Biochemist: What are the two sequences?

Structural biologist: The target is a VapC family toxin from a type II toxin-antitoxin system of Candidatus Woesearchaeota, possibly just one domain: MRYFFDTYALVEIAEGSLSYEKYLESDAVTLKDNLAELYYFLLKKYDDKTADFFLDKFSKIAVELPITFIAKAMIFKHNHTKTRFSYIDCLGYIYSLENKRIFLTGDRAFEGMENVELVR

The starting binder is a nanobody: DVQLQESGGGLVQAGGSLRLSCAASGSTDDIVIRGWWRQAPGKEREFVARISSSGSTDLADSVKGRFTISIDSAENTLALQMNRLKPEDTAVYYCFAISERSYWGQGTQVTVSS

The two are predicted to dock like this:
């Protein structure tokens, strides 16, 4: 299985969540934008040493977002205003669809959506 | 590689206290988060407490105000002080450490009698 780790998944993995343990060996990618969110979360909750550690760890699976995906992601956001998806949520989700990767998240806003594996 | 060894479990009456310890050896300088999970009979493991190398702590709501997590850096030992214990705290308690991967101890039994 090929995955995309959204910020929720990155946080759960960083904090040692058992429900995410089986994804640690998976073929996964994420965006630099998700890493920025992860870093800020870890900096606020813990410290810069912890945040630096996981930024370095996950930088190895960071991918570039092709420019052509920006329009698709923002159209998606525009069509789903009621769900209040963040810009980064939409970028990751569209990247996942376009690259045939399962969008891994625990955010209930994605419940029932195509190509999502919801894990809490 | 990191090796973790729990100790301090046992039988205690409700309202009592126990102190769990977890000695870490190996590549311990690379550990960024340490903590405790527990597993009650017939249930999945659940988070109890974690602490960063800088001392920032996070505790499960069910144990806040009763449990305290700390690190003795001189002895490289993680501790969980458990006060005002309840029968629902009965579980196997597992030490964990996070670095390049997650490491777990073998578990220590805590039994709280009513």
């Amino acid at each position: 299985m090929r995955y995309f780790f959204d910020t929720y998944a990155l946080v759960e993995i960083a904090e040692g969540s058992l429900s995410y343990e089986k994804y640690l060996e998976s073929d996964a990618v994420t965006l630099k934008d998700n890493l920025a969110e992860l870093y800020y979360f870890l900096l606020k909750k813990y410290d810069d040493k912890t945040a630096d550690f996981f930024l370095d760890k996950f930088s190895k699976i960071a991918v570039e977002l092709p420019i052509t995906f920006i329009a698709k992601a923002m159209i998606f956001k525009h069509n789903h205003t009621k769900t209040r998806f963040s810009y980064i949520d939409c970028l990751g989700y569209i990247y996942s669809l376009e690259n045939k990767r399962i969008f891994l998240t625990g955010d209930r806003a994605f419940e029932g959506m195509e190509n999502v594996e919801l894990v809490r | 590689d990191v090796q973790l060894q729990e100790s301090g479990g046992g039988l205690v009456q409700a309202g009592g206290s126990l102190r769990l310890s977890c000695a870490a050896s190996g590549s311990t300088d690379d550990i960024v988060i340490r903590g405790w999970w527990r597993q009650a009979p017939g249930k999945e493991r659940e988070f109890v407490a974690r602490i960063s190398s800088s001392g920032s702590t996070d505790l499960a709501d069910s144990v806040k105000g009763r449990f305290t997590i700390s690190i003795d850096s001189a002895e490289n030992t993680l501790a969980l002080q458990m006060n005002r214990l309840k029968p629902e705290d009965t579980a196997v308690y597992y030490c964990f450490a996070i670095s390049e991967r997650s490491y777990w101890g073998q578990g220590t039994q805590v039994t709280v009698s009513s």

Numbering runs sequentially along each chain, not by an antibody scheme. All structures and changes in binding here are computed, and none is measured.

Biochemist: Where does the nanobody sit?

Structural biologist: On a largely helical surface. CDR1 meets the target's Thr50, Phe53 and Phe54, while CDR2 faces its Glu15, Lys45, Tyr46 and Asp47. CDR3 reaches the target's Glu15, Phe54 and Lys57, and the framework covers its Ser17 and Leu18.

Biochemist: Take the binder's aspartate 58 to threonine, in CDR2. What happens?

Structural biologist: Asp58 forms a salt bridge with the target's Lys45, though close to its like-charged Glu15. The replacement brings a large predicted loss against the starting design, our baseline. No reliable pose emerges, so the bridge may help anchor this design.

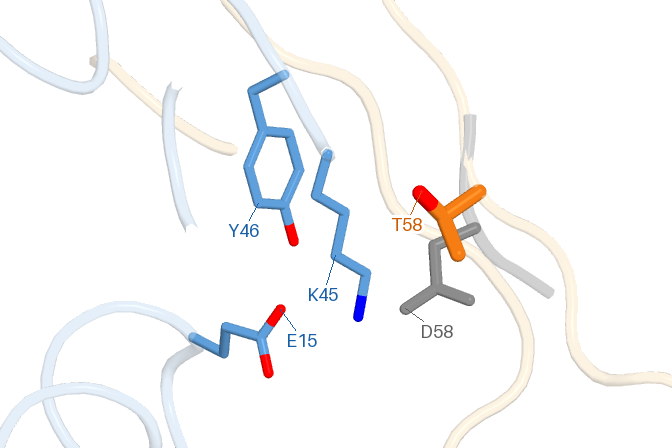
Aspartate 58 to threonine, with the old side chain gray, the new one orange and the target's Glu15, Lys45 and Tyr46 blue. The close-ups each come from a single predicted structure, whose polar contacts are dashed; the discussion ignores those that don't recur across predictions.

Biochemist: And serine 54 to asparagine, in the same loop?

Structural biologist: Ser54 touches and hydrogen-bonds to the target's Asp47. Predicted binding is essentially unchanged, and the baseline stays. Asparagine, also a hydrogen-bond donor, makes the same contacts.

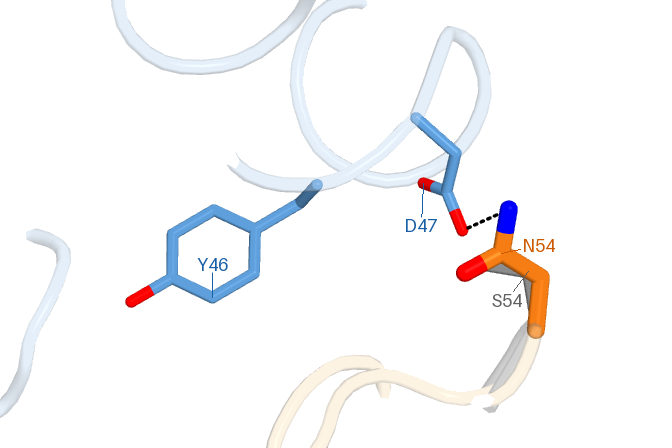
Serine 54 to asparagine beside the target's Tyr46 and Asp47.

Biochemist: What about serine 99 to glycine, in CDR3?

Structural biologist: Ser99 only grazes the target's Phe53. The replacement is predicted to strengthen binding and enters the baseline. Glycine just brushes the target's Phe53 and Lys57, so backbone freedom is a likelier explanation than packing.

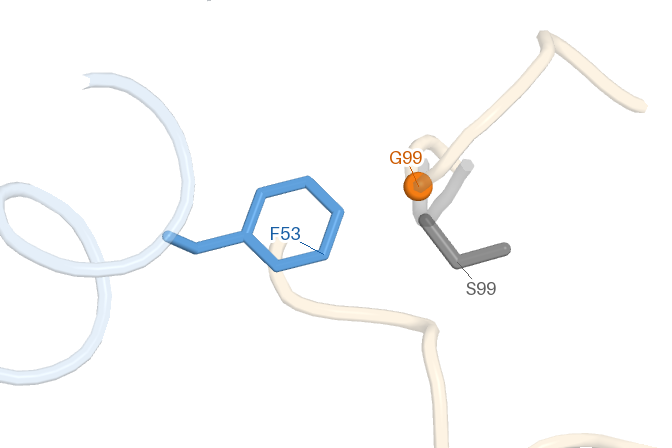
Serine 99 to glycine near the target's Phe53.

Biochemist: How does serine 56 to valine fare, in CDR2?

Structural biologist: Ser56 lies against the target's Tyr46 and hydrogen-bonds to its backbone. This design is superior by the score and becomes the baseline. The hydrogen bond goes, as does the packing of the binder's Ser54 on the target's Asp47, but valine probably offers the tyrosine a better nonpolar surface.

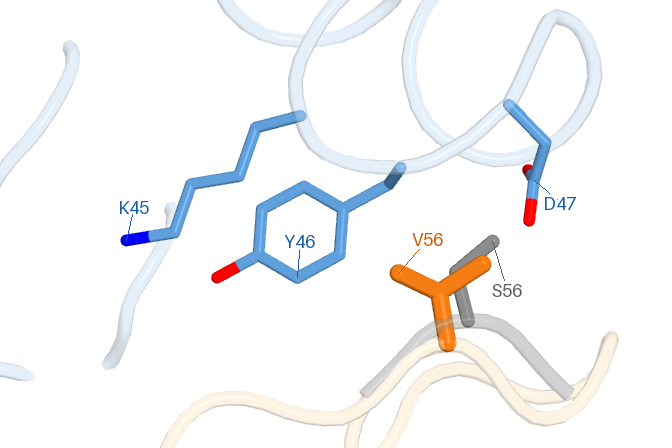
Serine 56 to valine with the target's Lys45, Tyr46 and Asp47.

Biochemist: Nearby, serine 52 to arginine?

Structural biologist: Ser52 rests on the target's Tyr46 and hydrogen-bonds to its Asp47. Arginine is expected to make a much weaker binder, with no trustworthy pose. Although its charge complements aspartate, it may be too long to fit.

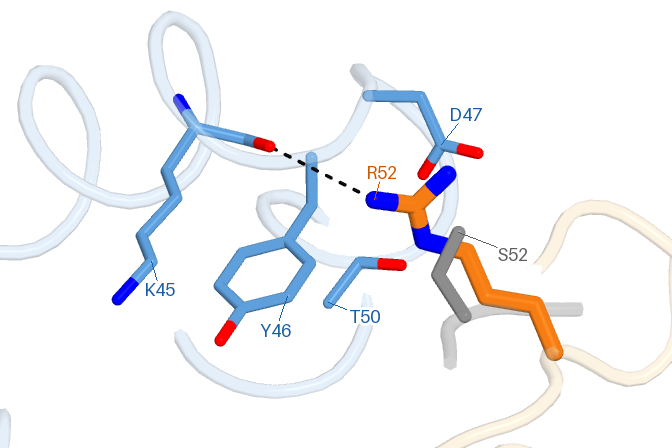
Serine 52 to arginine among the target's Lys45, Tyr46, Asp47 and Thr50.

Biochemist: Suppose we change aspartate 58 to glutamate.

Structural biologist: Asp58 still packs and pairs with the target's Lys45. The result is a predicted loss. Glutamate keeps the salt bridge and the unfavorable proximity to the target's Glu15 but loses the packing, perhaps because its extra carbon sits awkwardly.

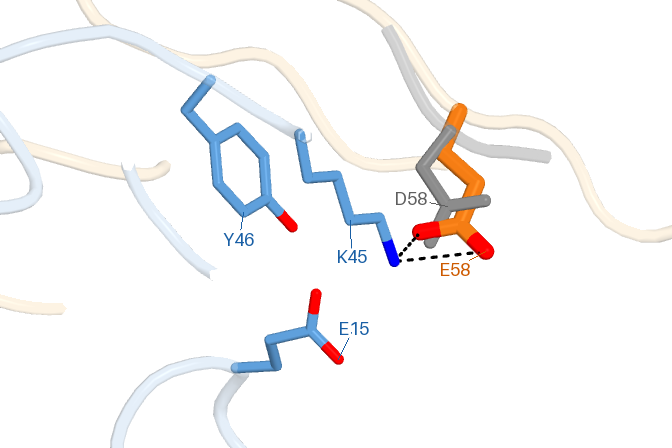
Aspartate 58 to glutamate with the target's Glu15, Lys45 and Tyr46.

Biochemist: What does glycine 99 to leucine do?

Structural biologist: In the current baseline, Gly99's backbone hydrogen-bonds to the target's Lys57. Leucine is inferior by the score. That bond disappears and leucine merely skims the target's Phe53 and Lys57, suggesting that a side chain restricts the loop for little return.

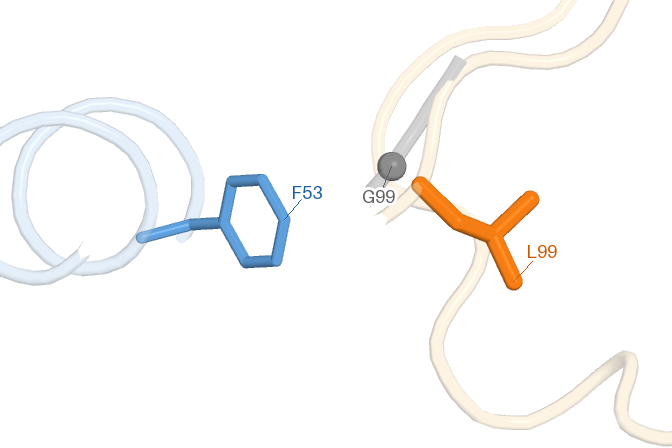
Glycine 99 to leucine near the target's Phe53.

Biochemist: Next door, isoleucine 98 to valine?

Structural biologist: Ile98 now contacts the target's Gly16. Valine gives a predicted gain and is carried forward. It sits against the target's Ala14 and Phe54, while the binder's Trp37 gains a hydrogen bond to the target's Gly16 backbone and the binder's Phe96 settles on the target's Glu15 and Gly16. The binder's Ser52 and Trp104 lose hydrogen bonds, but the smaller residue seems to allow closer seating.

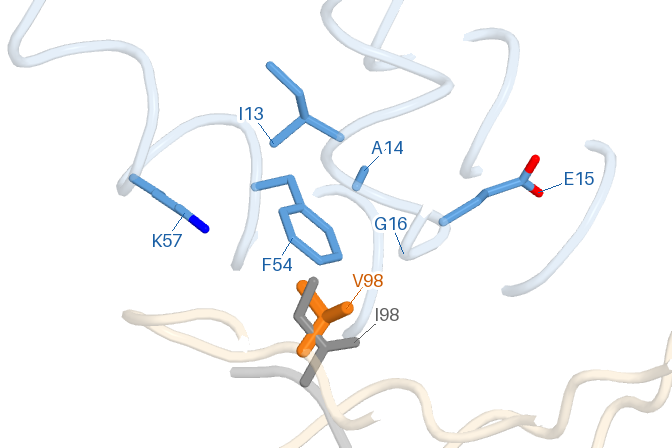
Isoleucine 98 to valine among the target's Ile13, Ala14, Glu15, Gly16, Phe54 and Lys57.

Biochemist: How about serine 52 to alanine?

Structural biologist: Here Ser52 only packs against the target's Tyr46. The designs are about level by the score, so serine stays. Alanine makes faint contact with the target's Tyr46 and Thr50, suggesting that smallness matters more than the hydroxyl.

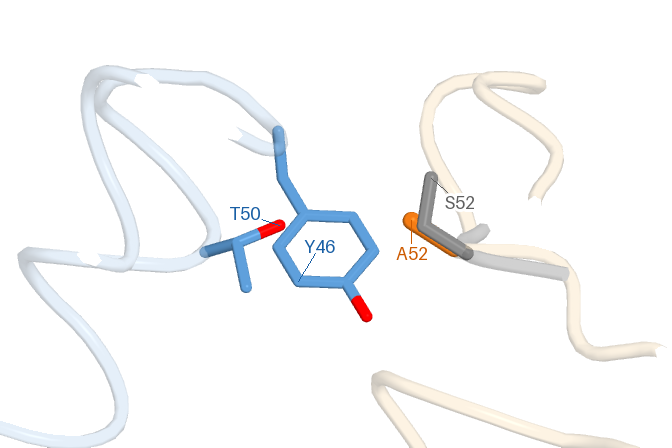
Serine 52 to alanine beside the target's Tyr46 and Thr50.

Biochemist: And arginine 50 to lysine, also in CDR2?

Structural biologist: Arg50 packs on the target's Glu15, forms a salt bridge with it and hydrogen-bonds to its backbone, while lying near the target's positive Lys45. The replacement is predicted to weaken binding. Lysine keeps everything except the backbone bond, so it probably bears the same repulsion with less compensation.

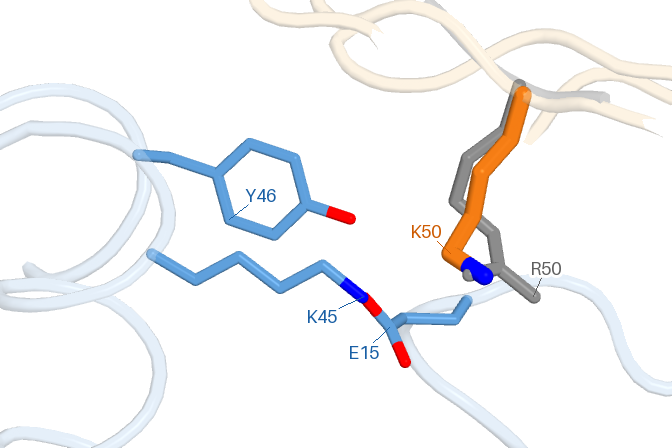
Arginine 50 to lysine with the target's Glu15, Lys45 and Tyr46.

Biochemist: What does aspartate 58 to threonine do on this baseline?

Structural biologist: Asp58 still bridges to the target's Lys45, near its Glu15. This time predicted binding hardly moves, and aspartate stays. Threonine packs on the lysine, shedding both attraction and repulsion. The intervening replacements may have made the pose less dependent on that bridge.

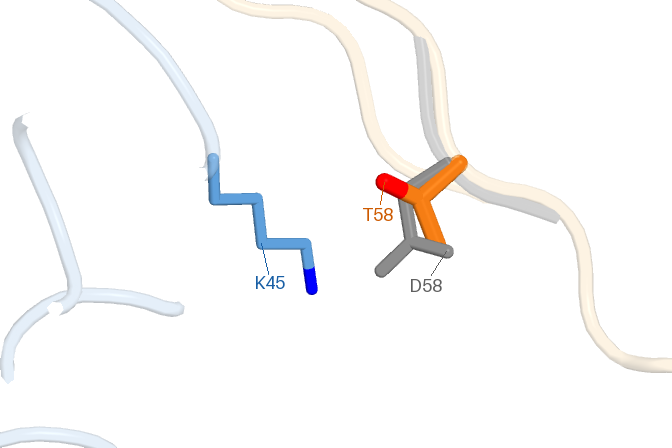
Aspartate 58 to threonine against the target's Lys45.

Biochemist: Then serine 54 to isoleucine?

Structural biologist: Ser54 hydrogen-bonds to the target's Asp47. There is no clear predicted gain or loss, and the baseline stands. Isoleucine packs on that aspartate, while the binder's Ser52 takes over the hydrogen bond, which may even things out.

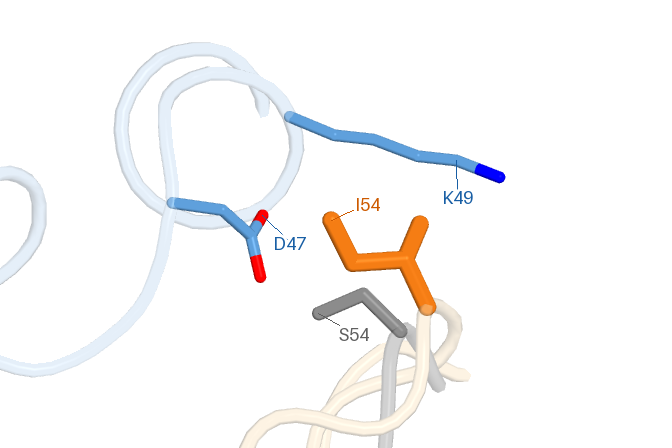
Serine 54 to isoleucine near the target's Asp47 and Lys49.

Biochemist: What about valine 32 to alanine, in CDR1, together with arginine 50 to proline?

Structural biologist: Val32 lies on the target's Phe53 and Phe54, and Arg50 holds its Glu15. This design is expected to be a stronger binder and becomes the baseline. Alanine keeps both phenylalanine contacts, and proline meets the target's Tyr46. The binder's Ile33 gains packing on the target's Thr50 and Phe54, and the binder's Trp37 bonds to the target's Glu15 backbone. Salt bridges from binder positions 50 and 58 vanish, along with their repulsions. Closer packing may explain the result, but neither replacement can be credited alone.

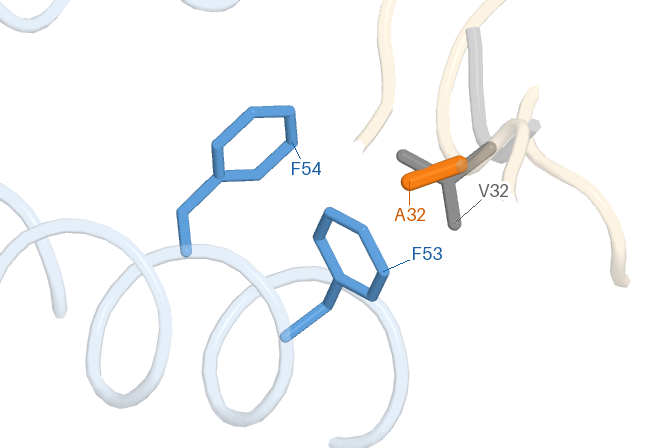
Valine 32 to alanine against the target's Phe53 and Phe54.

Biochemist: From there, proline 50 to methionine?

Structural biologist: Pro50 rests on the target's Tyr46. Methionine is far inferior by the score. It touches the target's Glu15 as well as Tyr46, and the binder's Asp58 regains its bridge, but the binder's Phe47 loses contact with that glutamate and Ser52 loses its hydrogen bond. A long, flexible chain may unsettle the arrangement around proline.

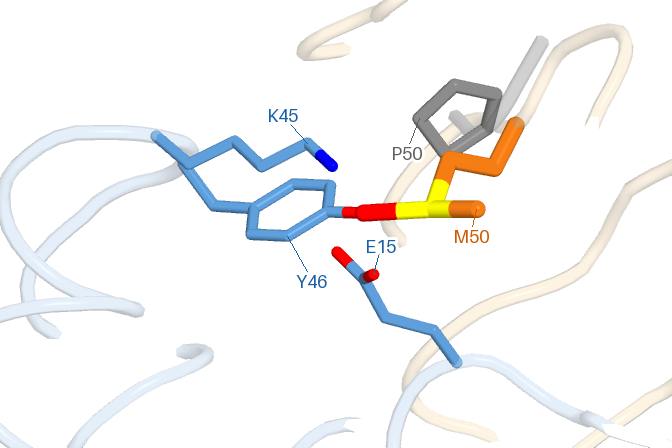
Proline 50 to methionine with the target's Glu15, Lys45 and Tyr46.

Biochemist: Consider isoleucine 33 to proline, in CDR1, with serine 54 to aspartate.

Structural biologist: Ile33 packs against the target's Tyr46, Thr50 and Phe54, while Ser54 scarcely reaches its Asp47 and Lys49. The pair is predicted to weaken binding greatly, and no dependable pose results. Proline could disrupt the packing, or aspartate could repel the target's Asp47; the two cannot be separated.

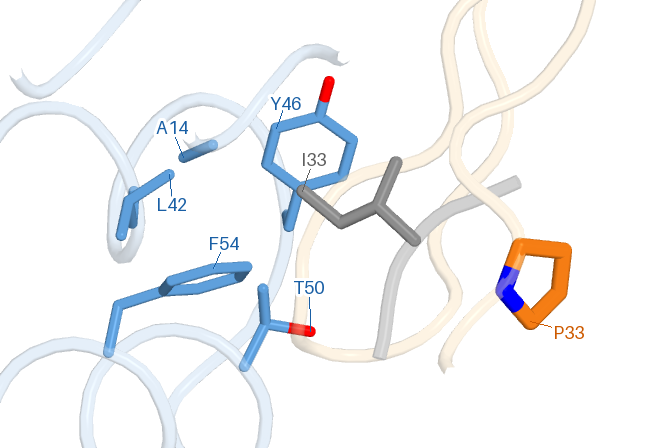
Isoleucine 33 to proline, laid onto the earlier design's pose, with the target's Ala14, Leu42, Tyr46, Thr50 and Phe54.

Biochemist: And phenylalanine 96 to lysine, in CDR3?

Structural biologist: Phe96 covers the target's Glu15 and Gly16. The predicted loss is large. Lysine still touches the glycine and forms a salt bridge with the target's Glu21, but the binder's Trp37 loses both backbone bonds and its Glu44 loses a bridge to the target's Arg108. The ring probably supports the neighboring framework contacts.

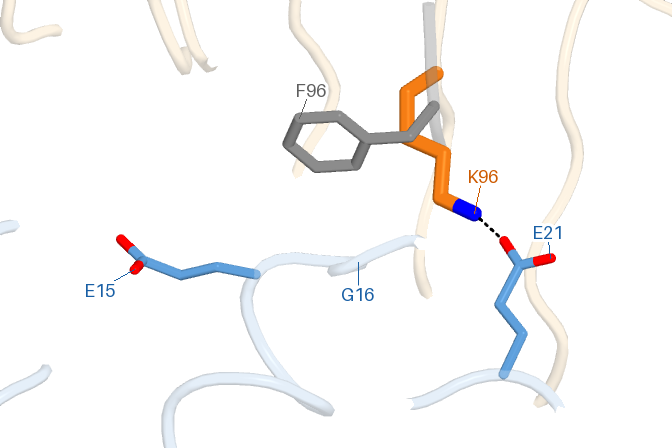
Phenylalanine 96 to lysine with the target's Glu15, Gly16 and Glu21.

Biochemist: What follows from serine 52 to threonine plus valine 98 to arginine?

Structural biologist: Ser52 touches the target's Tyr46 and bonds to its Asp47; Val98 sits on its Ala14 and Phe54. This design is expected to be a far weaker binder. Threonine preserves serine's contacts. Arginine bonds to the backbone of the target's Ile13 and Ala14 but approaches its positive Lys57, and the binder's Trp37 loses its backbone bonds. Arginine's bulk and charge are plausible causes, though threonine may contribute.

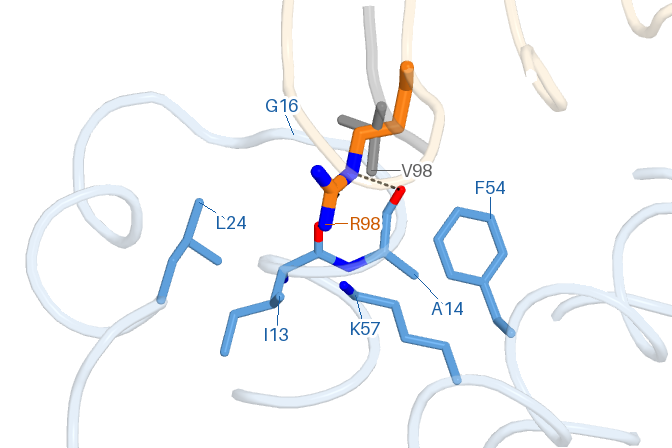
Valine 98 to arginine among the target's Ile13, Ala14, Gly16, Leu24, Phe54 and Lys57.

Biochemist: How does glycine 99 to methionine compare?

Structural biologist: Gly99 has its backbone bond to the target's Lys57. Methionine brings a large predicted loss. Like leucine, it loses that bond and hardly reaches the target, and the binder's Trp37 and Phe96 also lose contacts. Again, the loop seems to need glycine's freedom.

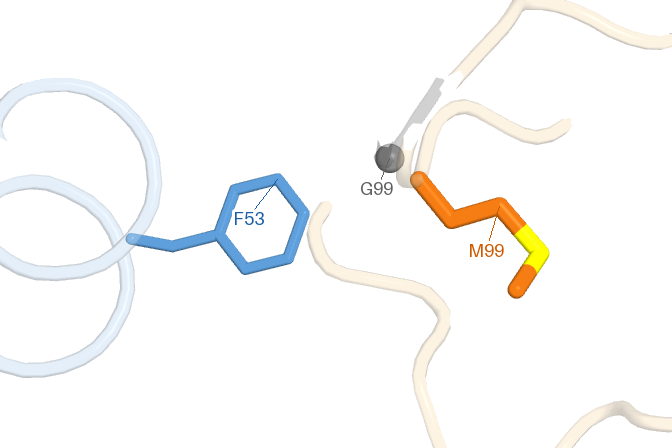
Glycine 99 to methionine near the target's Phe53.

Biochemist: And serine 52 to glycine with valine 98 to phenylalanine?

Structural biologist: Ser52 again contacts the target's Tyr46 and Asp47, and Val98 its Ala14 and Phe54. The combination is much inferior by the score. Glycine retains only glancing contacts, phenylalanine shifts onto the target's Glu15 and Gly16, and the binder's Trp37 again loses its backbone bonds. Crowding at binder position 98 would fit, but glycine could share the responsibility.

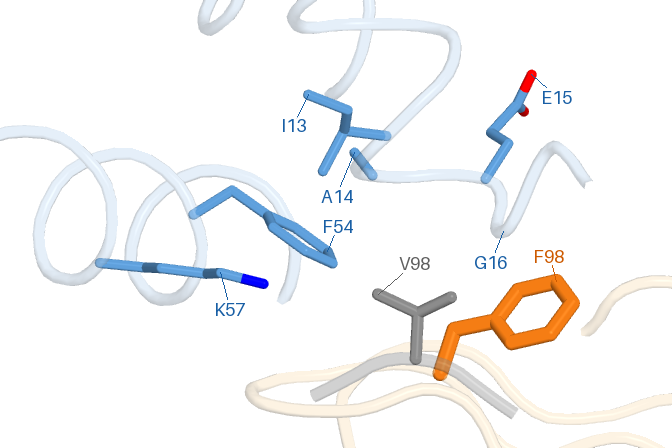
Valine 98 to phenylalanine among the target's Ile13, Ala14, Glu15, Gly16, Phe54 and Lys57.

Biochemist: Which design is best overall?

Structural biologist: The one carrying Ala32, Pro50, Val56, Val98 and Gly99. It has a confidently modelled interface and is expected to be a much stronger binder than the start: DVQLQESGGGLVQAGGSLRLSCAASGSTDDIAIRGWWRQAPGKEREFVAPISSSGVTDLADSVKGRFTISIDSAENTLALQMNRLKPEDTAVYYCFAVGERSYWGQGTQVTVSS

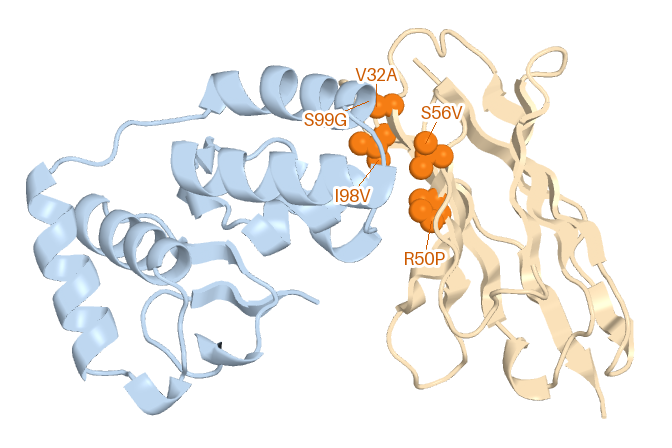
The final complex, with the target pale blue, the binder pale orange and side chains that differ from the start as orange spheres.

Biochemist: So what does this target want from a binder?

Structural biologist: The predictions favor compact, mostly nonpolar side chains. The binder's Ala32, Ile33 and Val98 gather around the target's Phe54, and the binder's Pro50 and Val56 meet the target's Tyr46, although Ala32 and Pro50 are supported only as a pair. The binder's aromatic Trp37, Phe96 and Trp104 cover the stretch around the target's Gly16, the tryptophans bonding to its backbone. Glycine at binder position 99 lets the main chain reach the target's Lys57.

On the binder, the predictions also favor a small residue at 52 and accept serine, asparagine or isoleucine at 54, while the value of aspartate at 58 depends on the background. They disfavor side chains at 99, lysine or methionine at 50, and probably bulk at 98. Above all, avoid buying a new salt bridge or contact at the cost of the close fit along the target's Glu15 and Gly16.